Researcher: The target is a PqqD family protein: MRIKEGFTLLNVCGESIVVAEGETNIDFNNILSLSESACFLWENIKDKDFTVDTLASLLTNEYEVTYEVAKNDAQVFINHLQDMKIII

The starting antibody Fv, numbered sequentially along its heavy (HC) and light (LC) chains, is: VH: QVQLQESGPGLVKPSETLSLTCTVSGGSNVMRGRFFGWIRQPPGKGLEWIGSIDYRGRTNYNPSLKSRVTISVDTSKNQFSLKMNSMTAADTAVYYCARDMDPSKTVSIGPVNSSLDYWGQGTLVTVSS VL: QSALTQPPSVSGAPGQRVAISCTGSSANIGRFVRVHWYQQLPRTAPKLLIYGSNQRQSGVPDRFSGSQSGTSASLVITGLQPEDEADYFCQSLDLRQESMVFGTGTKVTVL

A model of the two together, with the target as the first chain:
Amino acid sequence: MRIKEGFTLLNVCGESIVVAEGETNIDFNNILSLSESACFLWENIKDKDFTVDTLASLLTNEYEVTYEVAKNDAQVFINHLQDMKIII
Amino acid sequence: QVQLQESGPGLVKPSETLSLTCTVSGGSNVMRGRFFGWIRQPPGKGLEWIGSIDYRGRTNYNPSLKSRVTISVDTSKNQFSLKMNSMTAADTAVYYCARDMDPSKTVSIGPVNSSLDYWGQGTLVTVSS
Amino acid sequence: QSALTQPPSVSGAPGQRVAISCTGSSANIGRFVRVHWYQQLPRTAPKLLIYGSNQRQSGVPDRFSGSQSGTSASLVITGLQPEDEADYFCQSLDLRQESMVFGTGTKVTVL
Repeated sequence: MRIKEGFTLLNVCGESIVVAEGETNIDFNNILSLSESACFLWENIKDKDFTVDTLASLLTNEYEVTYEVAKNDAQVFINHLQDMKIII
Repeated sequence: QVQLQESGPGLVKPSETLSLTCTVSGGSNVMRGRFFGWIRQPPGKGLEWIGSIDYRGRTNYNPSLKSRVTISVDTSKNQFSLKMNSMTAADTAVYYCARDMDPSKTVSIGPVNSSLDYWGQGTLVTVSS
Repeated sequence: QSALTQPPSVSGAPGQRVAISCTGSSANIGRFVRVHWYQQLPRTAPKLLIYGSNQRQSGVPDRFSGSQSGTSASLVITGLQPEDEADYFCQSLDLRQESMVFGTGTKVTVL
């Protein structure tokens, strides 16, 4: 899996929001806000191929969580990105 | 057990600079990944957001106050601060510091949901000659 | 000015239902921008009551509920009690202004 080109993070009042790069016309009905750890995942994979296990390993290396919890969280993250058509 | 406390002078002369500090307690990592705000309330009036800062130092300011407000953070001291220049009588208010609510999951993705769950008790700042 | 607008006051007798509206725009209330509600008792700091438009904070009675539709949100208090007499504020992010915004505030009076 890979994140499509042309997406970036915007930071507003503690929210990290995925937006299409260079867009001046934000669609407020199609916005995705990332938690701090979701931003950590995004920043580490945005230019790389990745799997569920890639994300789970990133989480267990940075946070105090079990691999099982990390893998479940990684799958939820992937599902959201797939639903929003952000990954290929 | 997260607690916030405002500290600073309660009286400021007109045209001078207000300087407030908020100390965050309740653990060694109480600021990591967190978002903090300064909010004020003039006597008998509503809440006005002044500005905010995250643990990485990224700021947003109320456009009407932006030219005279600076917010900073020092995670090594578990503190964040407010400086407001050119104080006038209209700036007399109770000043609150606040922090966002704890996350329910390690990773979260969804709608925009910034709320303020932990508040200081507030400090009255009076601008008077 | 694009702000969150609330009625200045609402009132009800004990046991009645009151509703507080919070009216905004697509930049600050919508499917992906949630509304939070705060209760402020006299001479105290605001207390988070409802978050994410409809989630009650820990310790908040179930007579408090929140909802969101279109660019508006609502706080409902059923079974109104004397201790519910307070100021209530809504809050969200305004993504166009890159700002946090509070509603104008509503005083709830228990008759």

Modeller: All structures and binding outcomes here are predictions, untested by experiment.

Researcher: Does LC F32K+V33I bind better or worse than the starting design?

Modeller: Far better, as predicted, so it becomes the template for further substitutions. In CDR-L1, lysine keeps phenylalanine's contacts with target N29 and I31, while isoleucine grazes target F28 and I31, where valine has no steady contact. LC L95 also gains target I17. The loop may fit more snugly, but neither substitution earns the credit alone.

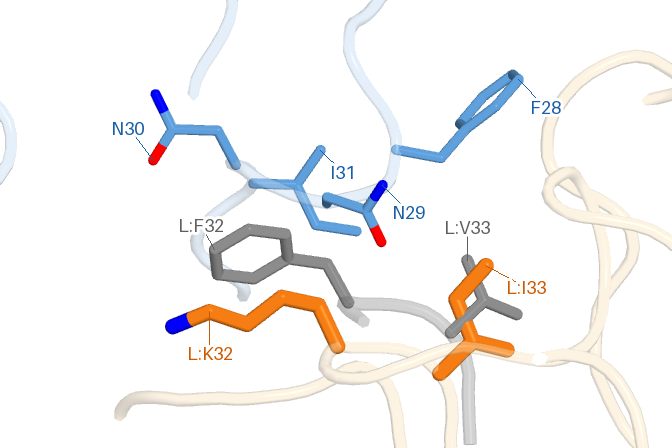
LC F32K+V33I, with old side chains gray, new ones orange, and target F28, N29, N30 and I31 blue. Here and below, any dashes link polar atoms that lie close in one sampled model; the description keeps to bonds found in a majority of the models.

Researcher: Gain, loss or no change from HC N60Y + LC K32M?

Modeller: A predicted loss. Tyrosine hydrogen-bonds to target N11 but gives up asparagine's bond to the target C13 backbone, and HC F35, Y55 and R58 lose packing. Methionine keeps lysine's contacts. The larger ring may unsettle its neighbours.

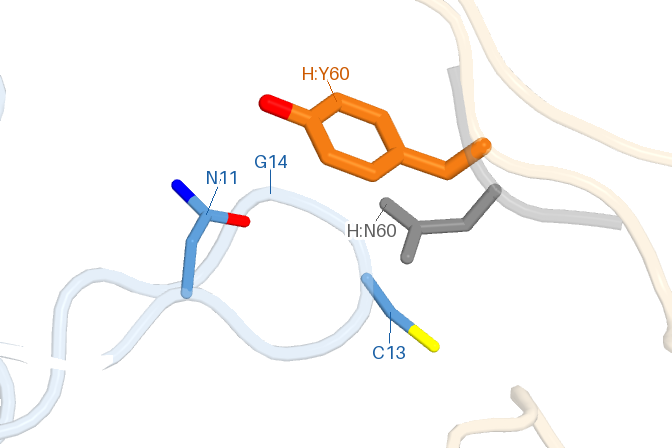
HC N60Y near target N11, C13 and G14, with the old binder overlaid on the new pose.

Researcher: Would HC S52I + LC L93Y be an upgrade?

Modeller: No, a large computed downgrade. In the template, HC S52 just brushes target C13, and LC L93 rests against target C13 and E15. Enlarging both could crowd that loop, though the variant has no reliable pose to confirm it.

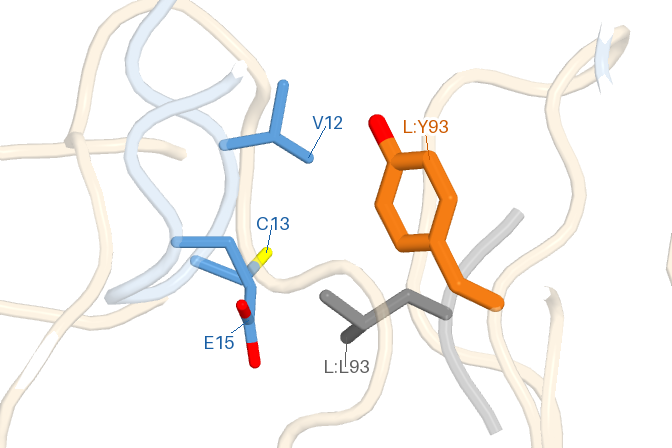
LC L93Y overlaid on the template's pose, beside target V12, C13 and E15.

Researcher: Is HC G110F + LC K32L going to bind worse?

Modeller: Yes, it is expected to. Phenylalanine keeps glycine's backbone hydrogen bond to target S33 and adds packing along target S33 to S35, while leucine touches the same residues as lysine. However, HC Y55 loses its hold on target E36, which may offset the added packing.

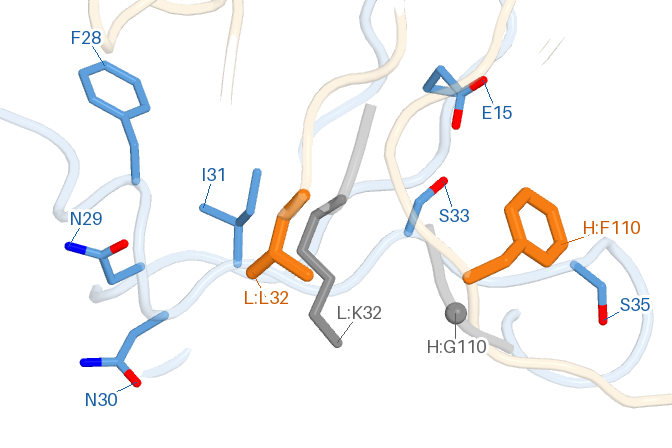
HC G110F + LC K32L with target N29, I31, S33 and S35.

Researcher: I'm considering ordering HC F35Y+S108D. Better or worse than the template?

Modeller: Far worse, by prediction. Tyrosine stays against target C13 and G14 and adds a hydrogen bond to the C13 backbone; aspartate keeps serine's backbone bonds to target S35. HC R58 and T106 lose some packing, but the contacts hardly explain so large a drop.

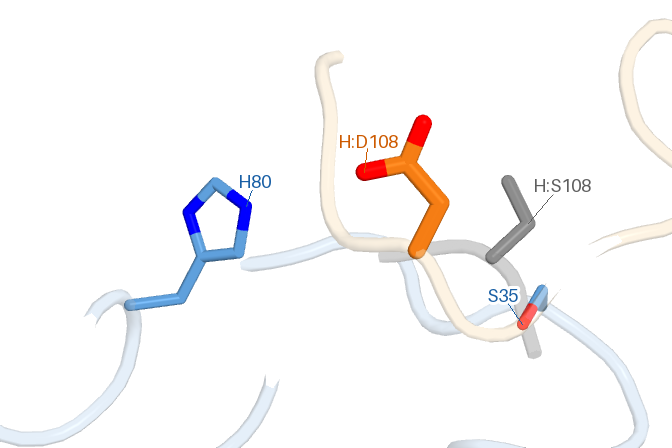
HC S108D with target S35 and H80.

Researcher: Is LC K32G+E98R a gain, a loss or neither?

Modeller: A modelled loss. Glycine gives up lysine's packing against target N29 and I31 and only skims target F28. Arginine touches target V12 just as glutamate does. The missing side chain is a plausible cause, although the charge reversal could contribute.

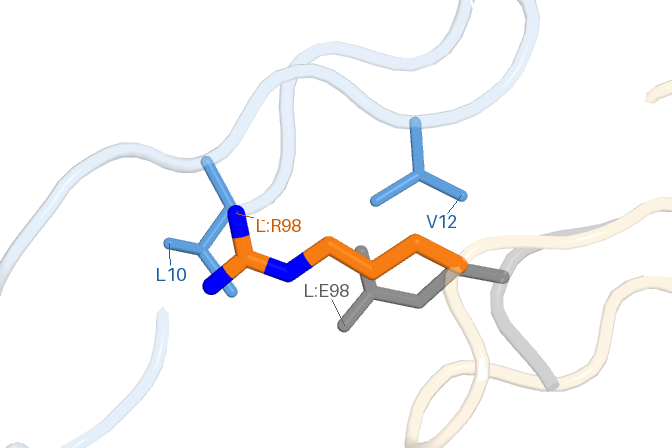
LC E98R with target L10 and V12.

Researcher: Suppose someone swaps in HC S108R+V112Y. An upgrade?

Modeller: No, a steep predicted downgrade, with no dependable pose. The template's serine bonds to target S35 through its backbone, and its valine lies against target E15 and I17. Tyrosine may be too bulky there, but arginine's effect cannot be separated out.

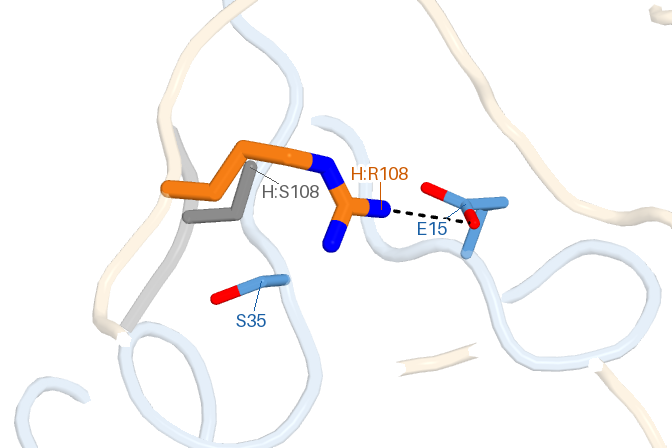
HC S108R with target E15 and S35.

Researcher: Will HC F35L + LC L95Y bind worse?

Modeller: Yes, far worse in the model. In the template, HC F35 covers target C13 and G14, and LC L95 touches target I17 and F28. The variant cannot be placed confidently, so I can only infer that shape matters at one or both sites.

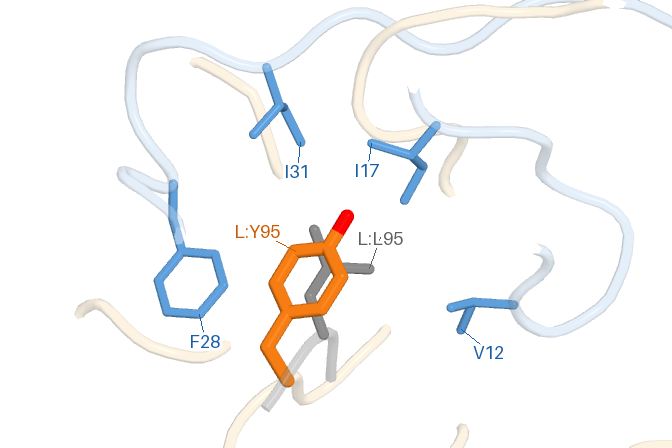
LC L95Y overlaid on the template's pose, among target V12, I17, F28 and I31.

Researcher: Does binding improve or drop with HC S114I + LC L93Y?

Modeller: Predicted binding drops sharply, and the pose is uncertain. HC S114 normally hydrogen-bonds to target E15 and the target C13 backbone. Isoleucine lacks the hydroxyl for such side-chain bonds, and tyrosine again adds bulk beside the same target residues.

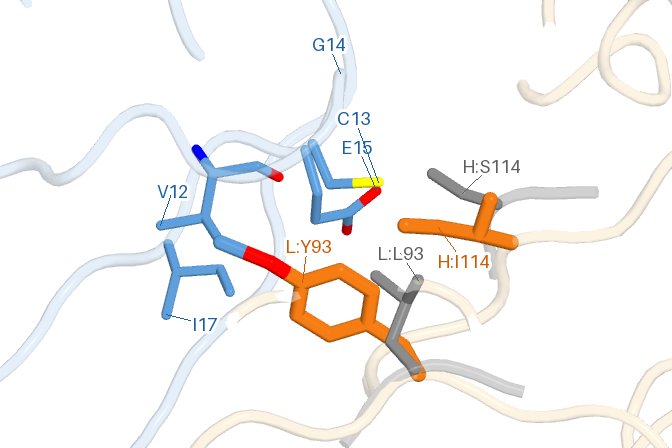
HC S114I + LC L93Y with target V12 through E15 and I17.

Researcher: Gain, loss or no change from HC G110Q + LC K32L?

Modeller: A computed loss. Glutamine keeps the backbone bond to target S33, leucine keeps target N29 and I31, and HC Y55 loses packing against target E36. Both replacements of HC G110 come with LC K32L, so either position could be responsible.

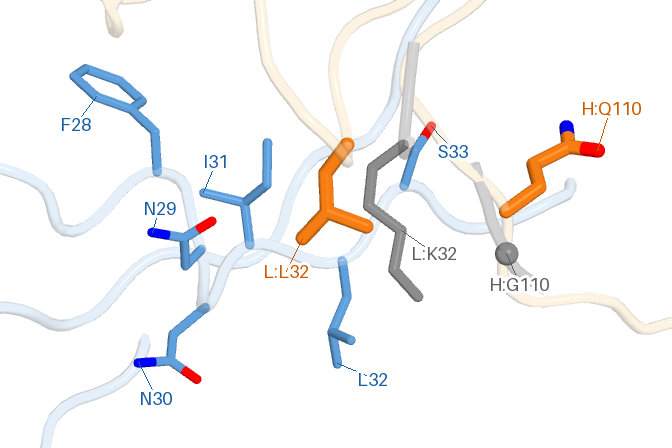
HC G110Q + LC K32L with target N29, I31, L32 and S33.

Researcher: Would swapping in LC R31F+L93Y upgrade binding?

Modeller: No, the prediction is a major downgrade, without a trustworthy pose. The original arginine makes only glancing contact with target N29, whereas leucine sits against target C13 and E15. All three variants carrying LC L93Y fare very badly, which implicates it without isolating it.

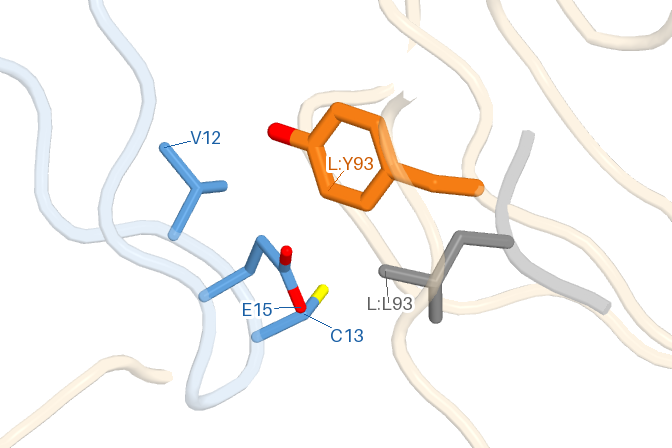
LC L93Y with target V12, C13 and E15.

Researcher: Is HC S108Y+N113K going to bind worse?

Modeller: No, it is predicted to bind better, and it becomes the template. Both positions keep their backbone hydrogen bonds, to target S35 and E15 respectively, and HC I109 now also reaches target L81. CDR-H3 may settle more closely, and lysine may complement the acidic target E15, though no salt bridge appears. Either substitution could be responsible.

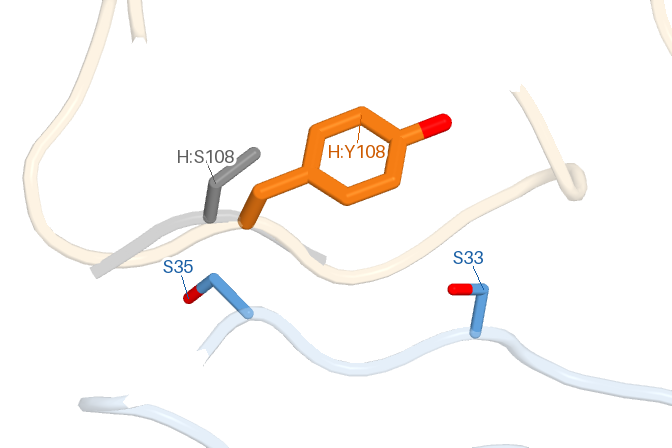
HC S108Y with target S33 and S35.

Researcher: If I order HC V112K + LC L93A, should I expect better or worse binding?

Modeller: Expect far worse, with no convincing pose. Lysine puts a charge where valine meets target E15 and I17, and alanine removes most of the side chain facing target C13 and E15. A nearby acid apparently cannot make up for disturbing this packing.

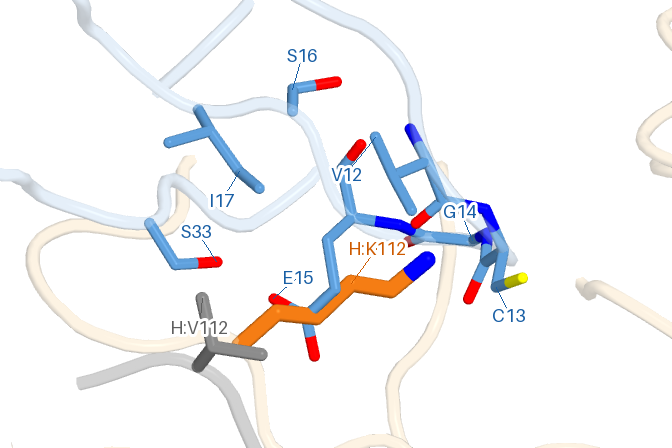
HC V112K overlaid on the template's pose, near target E15, I17 and S33.

Researcher: Gain, loss or neither from HC T106Q + LC I33V?

Modeller: A predicted loss. Glutamine keeps threonine's backbone bonds to target S35 and S37 and adds contact with target Y63. Restoring valine removes the light touch on target F28, and LC R31 loses its hydrogen bond to the target N29 backbone. Isoleucine may therefore help position CDR-L1.

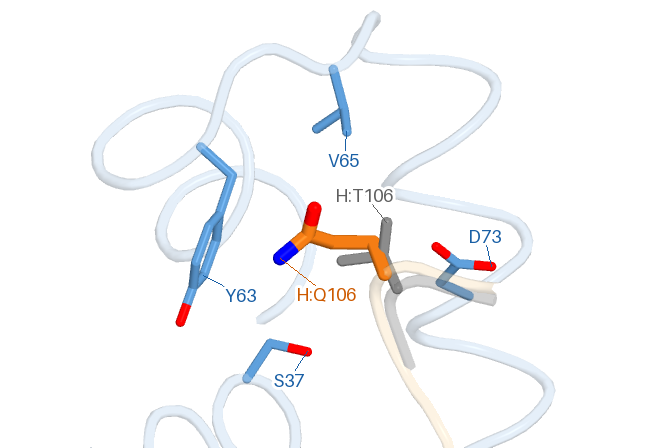
HC T106Q with target S37, Y63, V65 and D73.

Researcher: Suppose someone introduces HC Y55R+V107T. Is that an upgrade?

Modeller: No, a modelled downgrade. Arginine replaces tyrosine's hydrogen bond to target E36 with a salt bridge. Threonine adds a hydrogen bond to target S37 and keeps target A38 and D73, but loses valine's contact with target L59. The new polar interactions may not repay the lost hydrophobic packing.

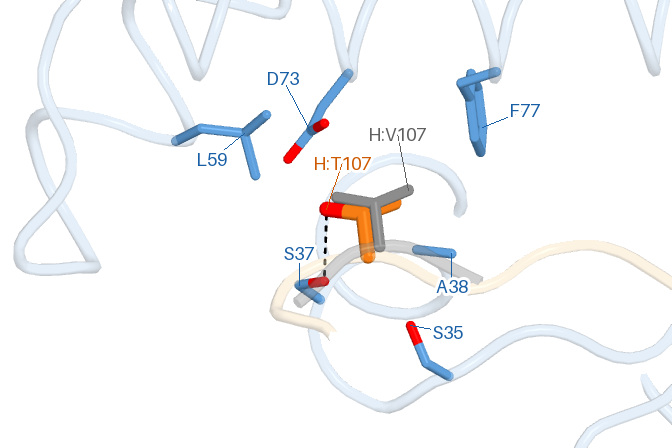
HC V107T with target S37, A38, L59 and D73.

Researcher: Which design is best overall?

Modeller: HC S108Y+N113K + LC F32K+V33I, predicted to bind far better than the start, with a moderately confident interface: VH: QVQLQESGPGLVKPSETLSLTCTVSGGSNVMRGRFFGWIRQPPGKGLEWIGSIDYRGRTNYNPSLKSRVTISVDTSKNQFSLKMNSMTAADTAVYYCARDMDPSKTVYIGPVKSSLDYWGQGTLVTVSS VL: QSALTQPPSVSGAPGQRVAISCTGSSANIGRKIRVHWYQQLPRTAPKLLIYGSNQRQSGVPDRFSGSQSGTSASLVITGLQPEDEADYFCQSLDLRQESMVFGTGTKVTVL

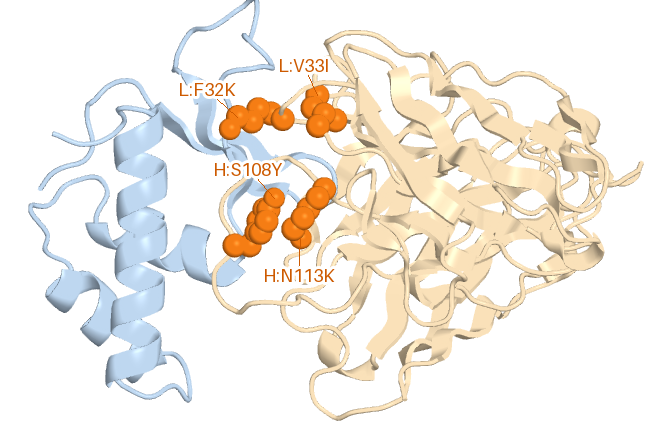
The final complex, with the target pale blue, the binder pale orange and the substituted side chains as orange spheres.

Researcher: What does this target want from a binder?

Modeller: The predictions favor a CDR-H3 whose backbone pairs with target S33 and S35, anchored by hydrophobic side chains: HC V107 against target A38 and L59, and HC I109 against target L32, L34, F77, H80 and L81. Around target V12 to I17, they favor keeping nonpolar HC F35, HC V112, LC L93 and LC L95, with compact hydrogen bonders at HC N60 and S114. HC Y55 holds target E36. LC K32 with I33 suits the target's F28 to I31 loop, and HC Y108 with K113 is the preferred pair in CDR-H3.

Because substitutions come in pairs, rules for single positions remain inferences. Still, the predictions argue against resizing LC L93, adding bulk or charge at HC 112, putting a charge at HC 108, or giving up existing packing for an extra hydrogen bond.